User: The target is the divalent-cation tolerance protein CutA from Xanthobacter.

Target sequence: MQPRLVYTTFPAREAAEEVARALVEARLVACANILPGMVSIYRWAGQVERADEVVMILKTTSARASDVVEAVRARHPYEVPAILVLPVEGGLAAYLGWIGAEVADEPA

Starting minibinder: SKRAELKELRARFYEIKEEYADGKVPLTEDLVDELERIVDRAEELAKLVDKNEEYAAANLRRNLAKLKRRLARQQAEEAAR

Folding the sequences together gives this model.
Amino acid sequence: MQPRLVYTTFPAREAAEEVARALVEARLVACANILPGMVSIYRWAGQVERADEVVMILKTTSARASDVVEAVRARHPYEVPAILVLPVEGGLAAYLGWIGAEVADEPA
Amino acid sequence: SKRAELKELRARFYEIKEEYADGKVPLTEDLVDELERIVDRAEELAKLVDKNEEYAAANLRRNLAKLKRRLARQQAEEAAR
Repeated sequence: MQPRLVYTTFPAREAAEEVARALVEARLVACANILPGMVSIYRWAGQVERADEVVMILKTTSARASDVVEAVRARHPYEVPAILVLPVEGGLAAYLGWIGAEVADEPA
Repeated sequence: SKRAELKELRARFYEIKEEYADGKVPLTEDLVDELERIVDRAEELAKLVDKNEEYAAANLRRNLAKLKRRLARQQAEEAAR
């Protein structure tokens, strides 16, 4: 088991929470962290825009990371959402073990 | 079906947005009015389907708001000449 983080952003906390609950319940992720207060600066239709957003970080395994990406995409309010998979170089062994224990090895 | 109509409404919104972004059509009150009708319909239908569709419709509203702000700035600049 190799741990993975999935970084994604949402326009509102409530949308992120709904996706987080679904993925935890399905055992695709061990947990989700939702961080409010993010300011996004980006180009949209030829001009720079600013938006208030939230960051969501999902904790999963290498075996399930691509399923997590698709599950987030399918439920995401954006047409092309930011959804990035990040490696976990290391960490507290008990915590990493817990991630592996909570995430189902295969789809149900 | 309602989901199929919602998908078509989103596609139509983004098609118009891309034509504007590509310089093929100007940003006008008529363009914003057409997009508003699309968003109004999407919001109405989404309430009858599920939360995911409501969030997607809210995203269209947010994108429309960007265009409204740009139109307001454009009109203010024209009035100041």

Model: All structures and binding effects here are computed predictions that only experiments could confirm.

User: What happens with leucine in place of the binder's Tyr55 and serine in place of Arg70?

Model: This candidate ranks far worse, so the starting design remains the template, the best so far and the base for further mutations. Both positions lie in helix 3. Tyr55 rests against target Ala15, Glu18 and Pro77, hydrogen-bonding to Glu18. Arg70 forms a salt bridge with target Glu49 and hydrogen-bonds to the backbone of Trp44 and Ala45. The candidate cannot be placed reliably, and neither mutation can be blamed alone.

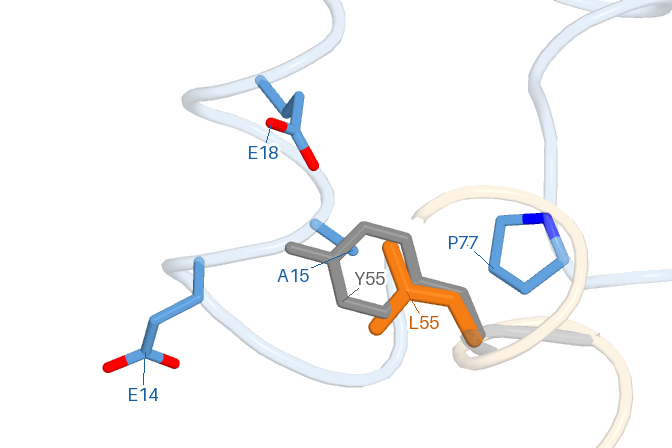
Leucine (orange) in place of Tyr55 (gray), overlaid on the template's pose, with target Glu14, Ala15, Glu18 and Pro77 in blue. Only one of the repeated predictions is pictured each time, with dashes for its possible hydrogen bonds; only those that persist from model to model count as bonds in the text.

User: And valine in place of Lys17, in the binder's helix 1?

Model: It ranks better and becomes the template. Both side chains lie against target Trp44, so the gain may come from offering that aromatic ring a compact, nonpolar neighbour instead of a flexible, charged one.

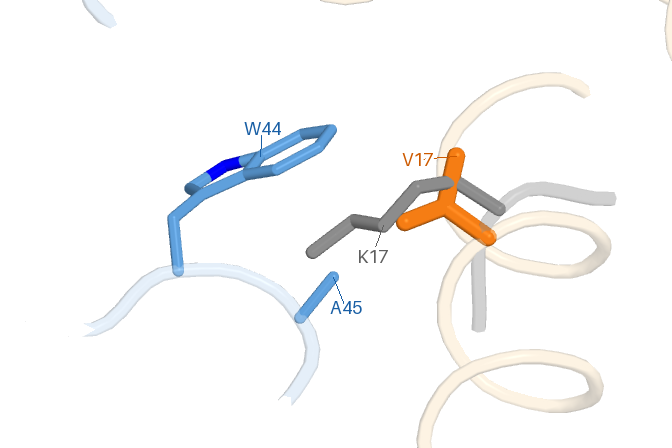
Valine in place of Lys17, beside target Trp44 and Ala45.

User: How about leucine in place of Asn52 with tyrosine in place of Arg62, both in helix 3?

Model: The pair underperforms in silico and is dropped. In the template, Asn52 touches target Arg75 and Arg62 touches target Pro11. With no dependable model of the new complex, contacts cannot explain the decline.

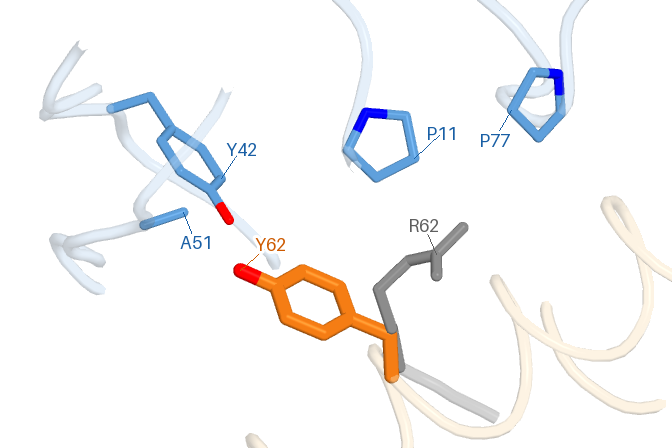
Tyrosine in place of Arg62, with target Pro11, Tyr42, Ala51 and Pro77.

User: What does alanine in place of Asn52 do?

Model: The ranking is about level, and the template stays. Alanine only grazes target Arg75, where asparagine sits against it, which suggests that the asparagine's contact contributes little.

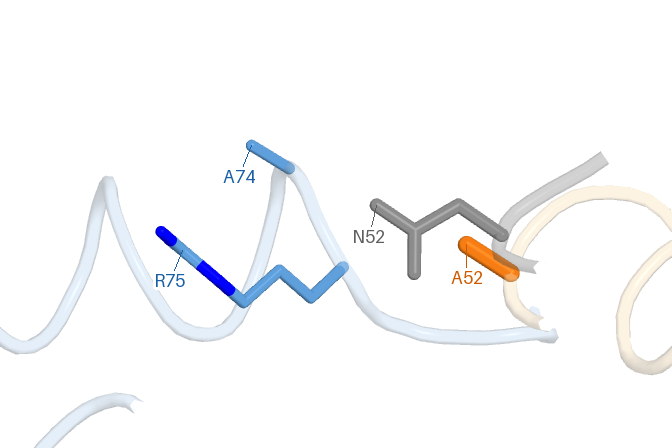
Alanine in place of Asn52, near target Ala74 and Arg75.

User: And tyrosine in place of Asn52?

Model: This ranks higher and is carried forward. Tyrosine keeps the contact with target Arg75 and also reaches Glu18. Its large ring probably helps by spanning two helical stretches of the target.

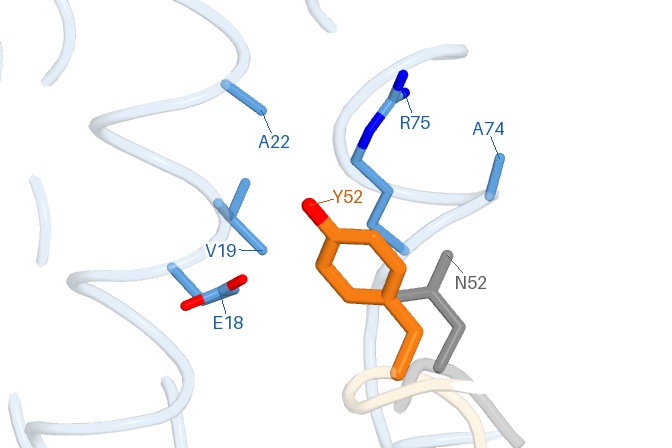
Tyrosine in place of Asn52, among target Glu18, Val19, Ala22 and Arg75.

User: What about phenylalanine in place of Tyr55 together with tyrosine in place of Arg70?

Model: The candidate outperforms the template in silico, and both mutations are kept. Phe55 retains the contacts with target Ala15, Glu18 and Pro77 and adds Glu14. Tyr70 gives up arginine's salt bridge and backbone hydrogen bonds, but lies against target Trp44, Gln47 and Glu49, hydrogen-bonding to the last. Binder Tyr52 also gains a hydrogen bond to the backbone of target Glu18. This comparison cannot divide the credit.

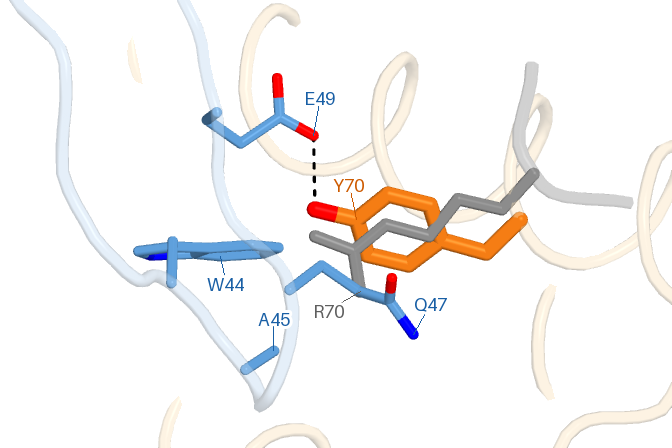
Tyrosine in place of Arg70, with target Trp44, Ala45, Gln47 and Glu49.

User: How does arginine in place of Phe55 fare?

Model: It ranks lower, so Phe55 stays. Arginine forms a salt bridge with target Glu18 and still touches Ala15, but leaves Glu14 and Pro77, while binder Tyr52 loses its hydrogen bond. Covering this partly nonpolar patch with a ring seems to matter more than pairing charges.

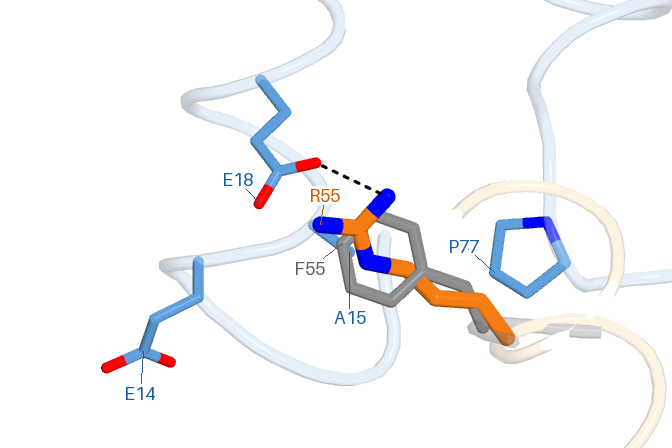
Arginine in place of Phe55, facing target Glu14, Ala15, Glu18 and Pro77.

User: And methionine in place of Lys66, in helix 3?

Model: That ranks far lower and is set aside. Methionine preserves the contacts with target Trp44 and Glu49 but loses the hydrogen bond to Tyr42. Lysine's amino group likely matters both as a donor and as a positive charge near Glu49.

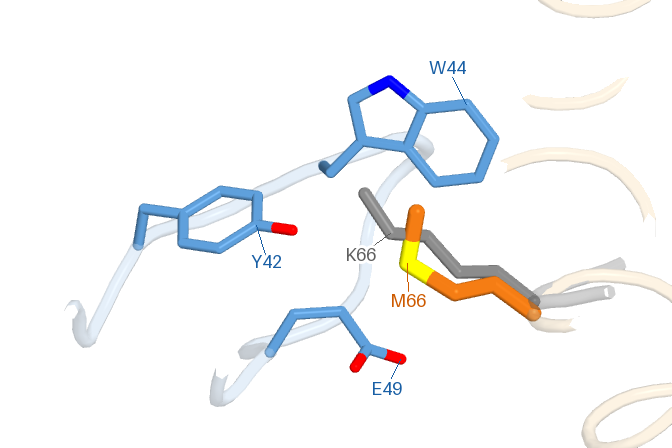
Methionine in place of Lys66, with target Tyr42, Trp44 and Glu49.

User: What follows from lysine in place of Ala56, on the same helix?

Model: The candidate ranks better and takes over as the template. Alanine hardly reaches target Pro77, whereas lysine extends along His76 and Pro77 and hydrogen-bonds to the backbone of Ala74. A long chain ending in a donor appears to suit this spot, where a target helix gives way to a loop.

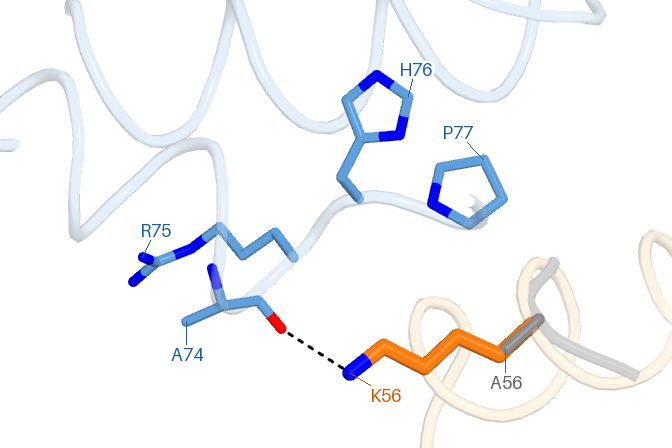
Lysine in place of Ala56, alongside target Ala74, Arg75, His76 and Pro77.

User: Back in helix 1, what about arginine in place of Tyr14?

Model: It ranks about the same, and Tyr14 is retained. Tyrosine's packing against target Glu79 is exchanged for a salt bridge to that residue, apparently an even trade.

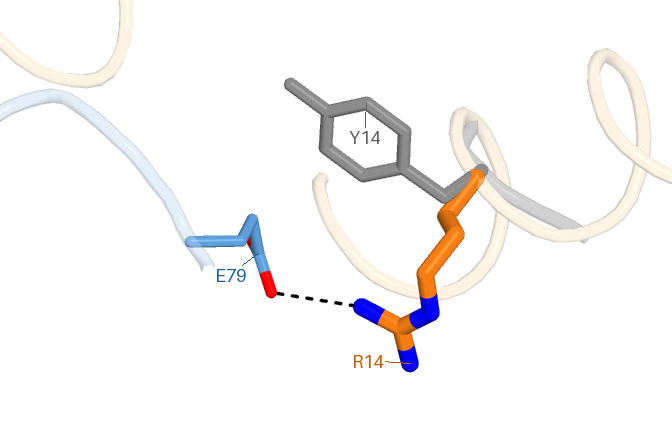
Arginine in place of Tyr14, next to target Glu79.

User: And tyrosine in place of Lys66?

Model: This one ranks worse, leaving the template unchanged. Like lysine, tyrosine hydrogen-bonds to target Tyr42 and touches Trp44 and Glu49, so the contacts do not explain the result. It does share methionine's lack of positive charge, which may be part of the cost in both cases.

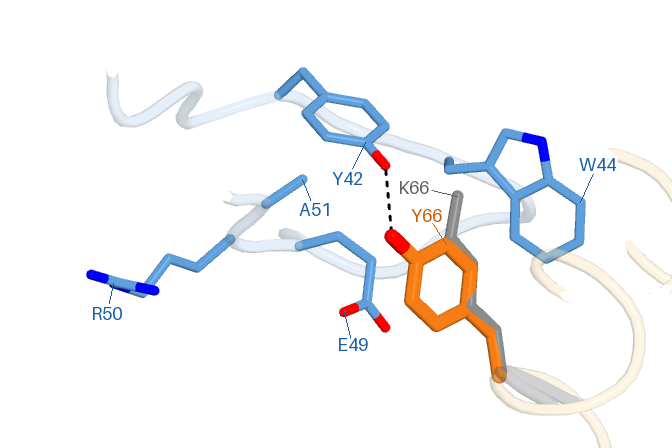
Tyrosine in place of Lys66, with target Tyr42, Trp44 and Glu49.

User: What happens with arginine in place of Tyr52?

Model: It underperforms by a wide margin in silico, so Tyr52 stays. In this template, tyrosine contacts target Glu18, Val19 and Arg75 and hydrogen-bonds to the Glu18 backbone. Arginine keeps only Arg75, whose like charge may repel it. Nearby, binder Lys51 loses its packing and salt bridge with target Glu18, and binder Phe55 parts from target Pro77.

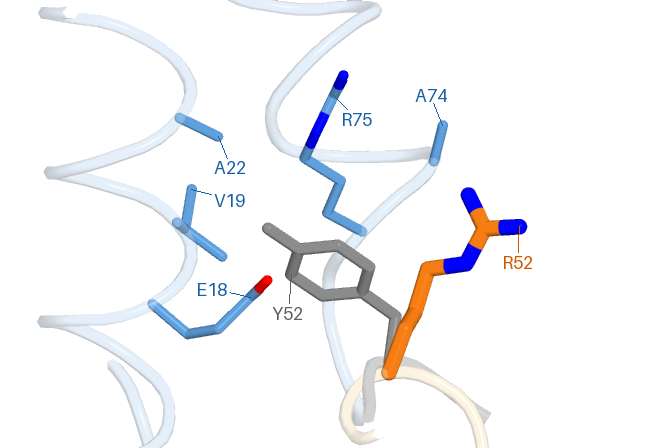
Arginine in place of Tyr52, among target Glu18, Val19, Ala22 and Arg75.

User: How about phenylalanine in place of Asn63, in helix 3?

Model: The candidate ranks lower and is not kept. Either residue touches target Trp44, and binder Tyr20 and Ala21 now reach it too. However, binder Lys66 loses its hydrogen bond to target Tyr42 and its contact with Glu49, and binder Arg69 loses its salt bridge to Glu49. The bulky ring may be displacing this polar network.

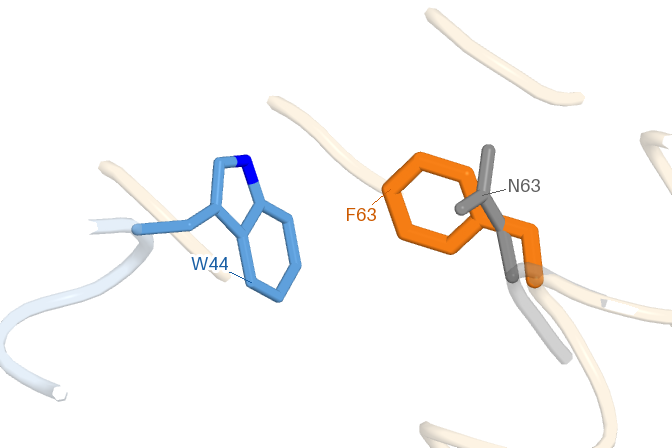
Phenylalanine in place of Asn63, beside target Trp44.

User: What of tyrosine in place of Lys56 plus aspartate in place of Tyr70?

Model: Together they rank far worse, and neither is adopted. The prediction gives no trustworthy arrangement of the complex. Losing lysine's bond to target Ala74 could hurt, as could trading the ring against target Trp44 for a negative charge near Glu49, but the effects cannot be separated.

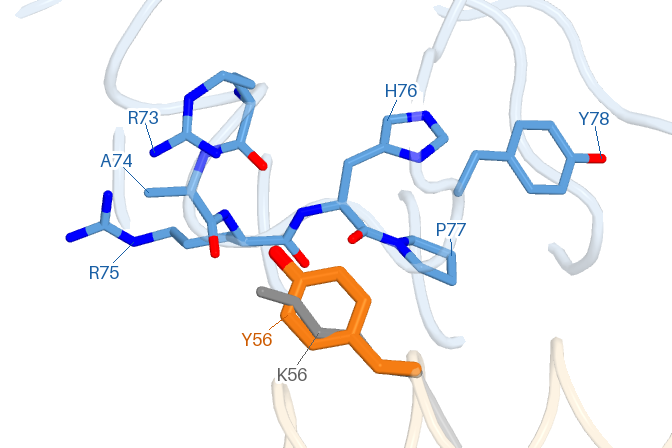
Tyrosine in place of Lys56, overlaid on the template's pose, with target Arg73 through Tyr78.

User: And phenylalanine in place of Tyr52 with methionine in place of Lys56?

Model: This pair ranks worse, so the template holds. Phe52 still meets target Glu18, Val19 and Arg75, and Met56 lies along target Arg75, His76 and Pro77. What disappears is the hydrogen bonding to the target backbone at Glu18 and Ala74, suggesting that at least one of the polar tips matters.

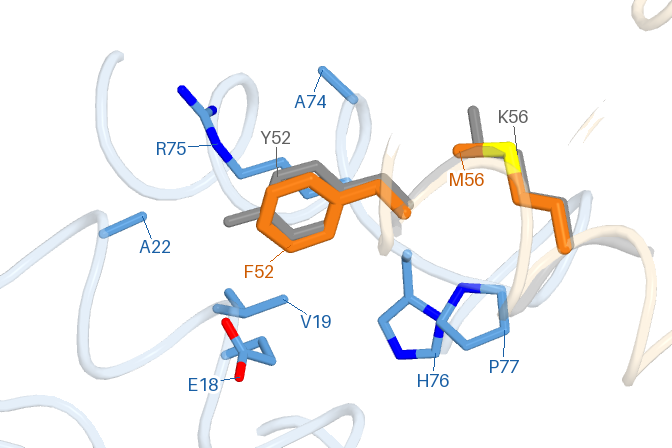
Phenylalanine in place of Tyr52 and methionine in place of Lys56, with target Glu18, Val19 and Ala74 through Pro77.

User: What does glutamate in place of Tyr52 do?

Model: It underperforms in silico and is dropped. Glutamate forms a salt bridge with target Arg75 but gives up Glu18 and Val19. Binder Lys51 also loses its salt bridge to target Glu18, and binder Phe55 its contact with target Pro77. The new charge pair apparently cannot make up for all that.

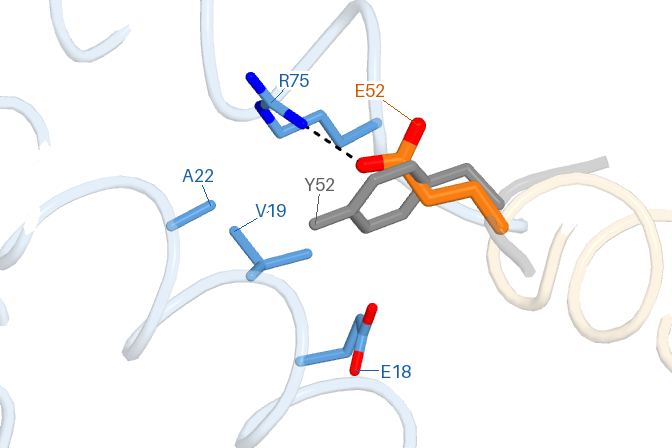
Glutamate in place of Tyr52, near target Glu18, Val19, Ala22 and Arg75.

User: And asparagine in place of Tyr52, as in the starting design?

Model: The reversion ranks lower, and tyrosine remains. Asparagine touches only target Arg75, while binder Lys51 loses its salt bridge and binder Lys56 its contact with target His76. This again points to the value of tyrosine's reach.

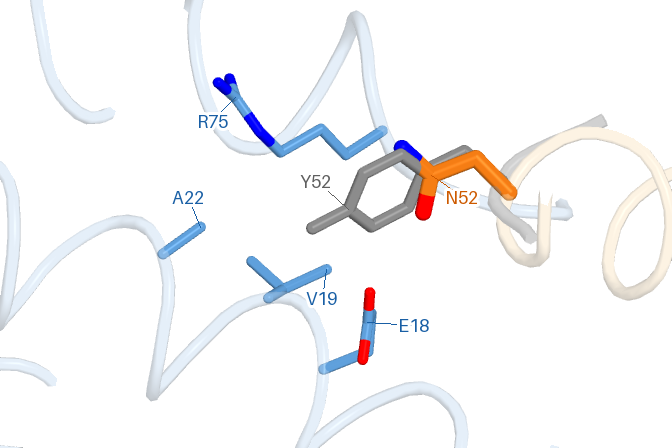
Asparagine in place of Tyr52, with target Glu18, Val19, Ala22 and Arg75.

User: What about arginine in place of Tyr70, also a starting residue?

Model: The two rank roughly alike, so the template keeps Tyr70. Arginine regains its hydrogen bonds to the backbone of target Trp44 and Ala45 and its salt bridge with Glu49, while binder Arg69 loses its own bridge there. The tie suggests that Phe55 supplies the gain in the earlier pairing with Tyr70, although the template now differs at position 56.

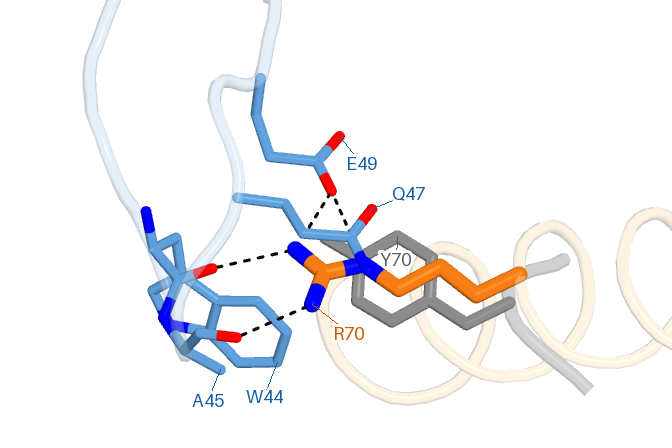
Arginine in place of Tyr70, facing target Trp44, Ala45, Gln47 and Glu49.

User: Which design ranks highest overall?

Model: The current template, carrying Val17, Tyr52, Phe55, Lys56 and Tyr70. It ranks far better than the start, and its interface is predicted with confidence.

Its sequence: SKRAELKELRARFYEIVEEYADGKVPLTEDLVDELERIVDRAEELAKLVDKYEEFKAANLRRNLAKLKRYLARQQAEEAAR

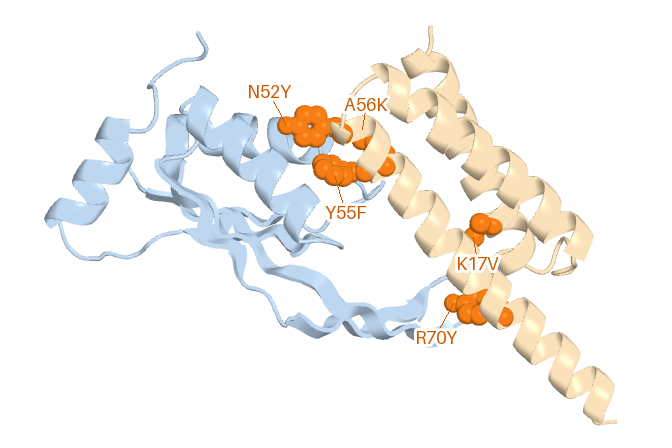
The whole final complex, with the target pale blue, the binder pale orange and the side chains that differ from the start as orange spheres.

User: So what does this target want from a binder?

Model: The predictions favor an interface carried mainly by binder helix 3 across two patches. At the first, they prefer tyrosine at binder position 52, spanning target Glu18, Val19 and Arg75, phenylalanine at 55 over target Ala15 and Pro77, and lysine at 56 reaching target Ala74. Packing combined with hydrogen bonds to the target backbone is the recurring pattern, shared by the unmutated binder Asn59 at target Pro77.

At the second patch, around target Trp44, they favor a compact nonpolar residue at binder position 17, the smaller asparagine over phenylalanine at 63, and lysine at 66 beside target Tyr42 and Glu49. Tyrosine and arginine serve about equally at 70, as they do at 14, opposite target Glu79.

For predicted binding, avoid charged or short residues at 52, arginine at 55, bulk at 63, uncharged replacements at 66, and stripping the polar tips from 52 and 56 together. In these models, trading a ring for a salt bridge at best breaks even.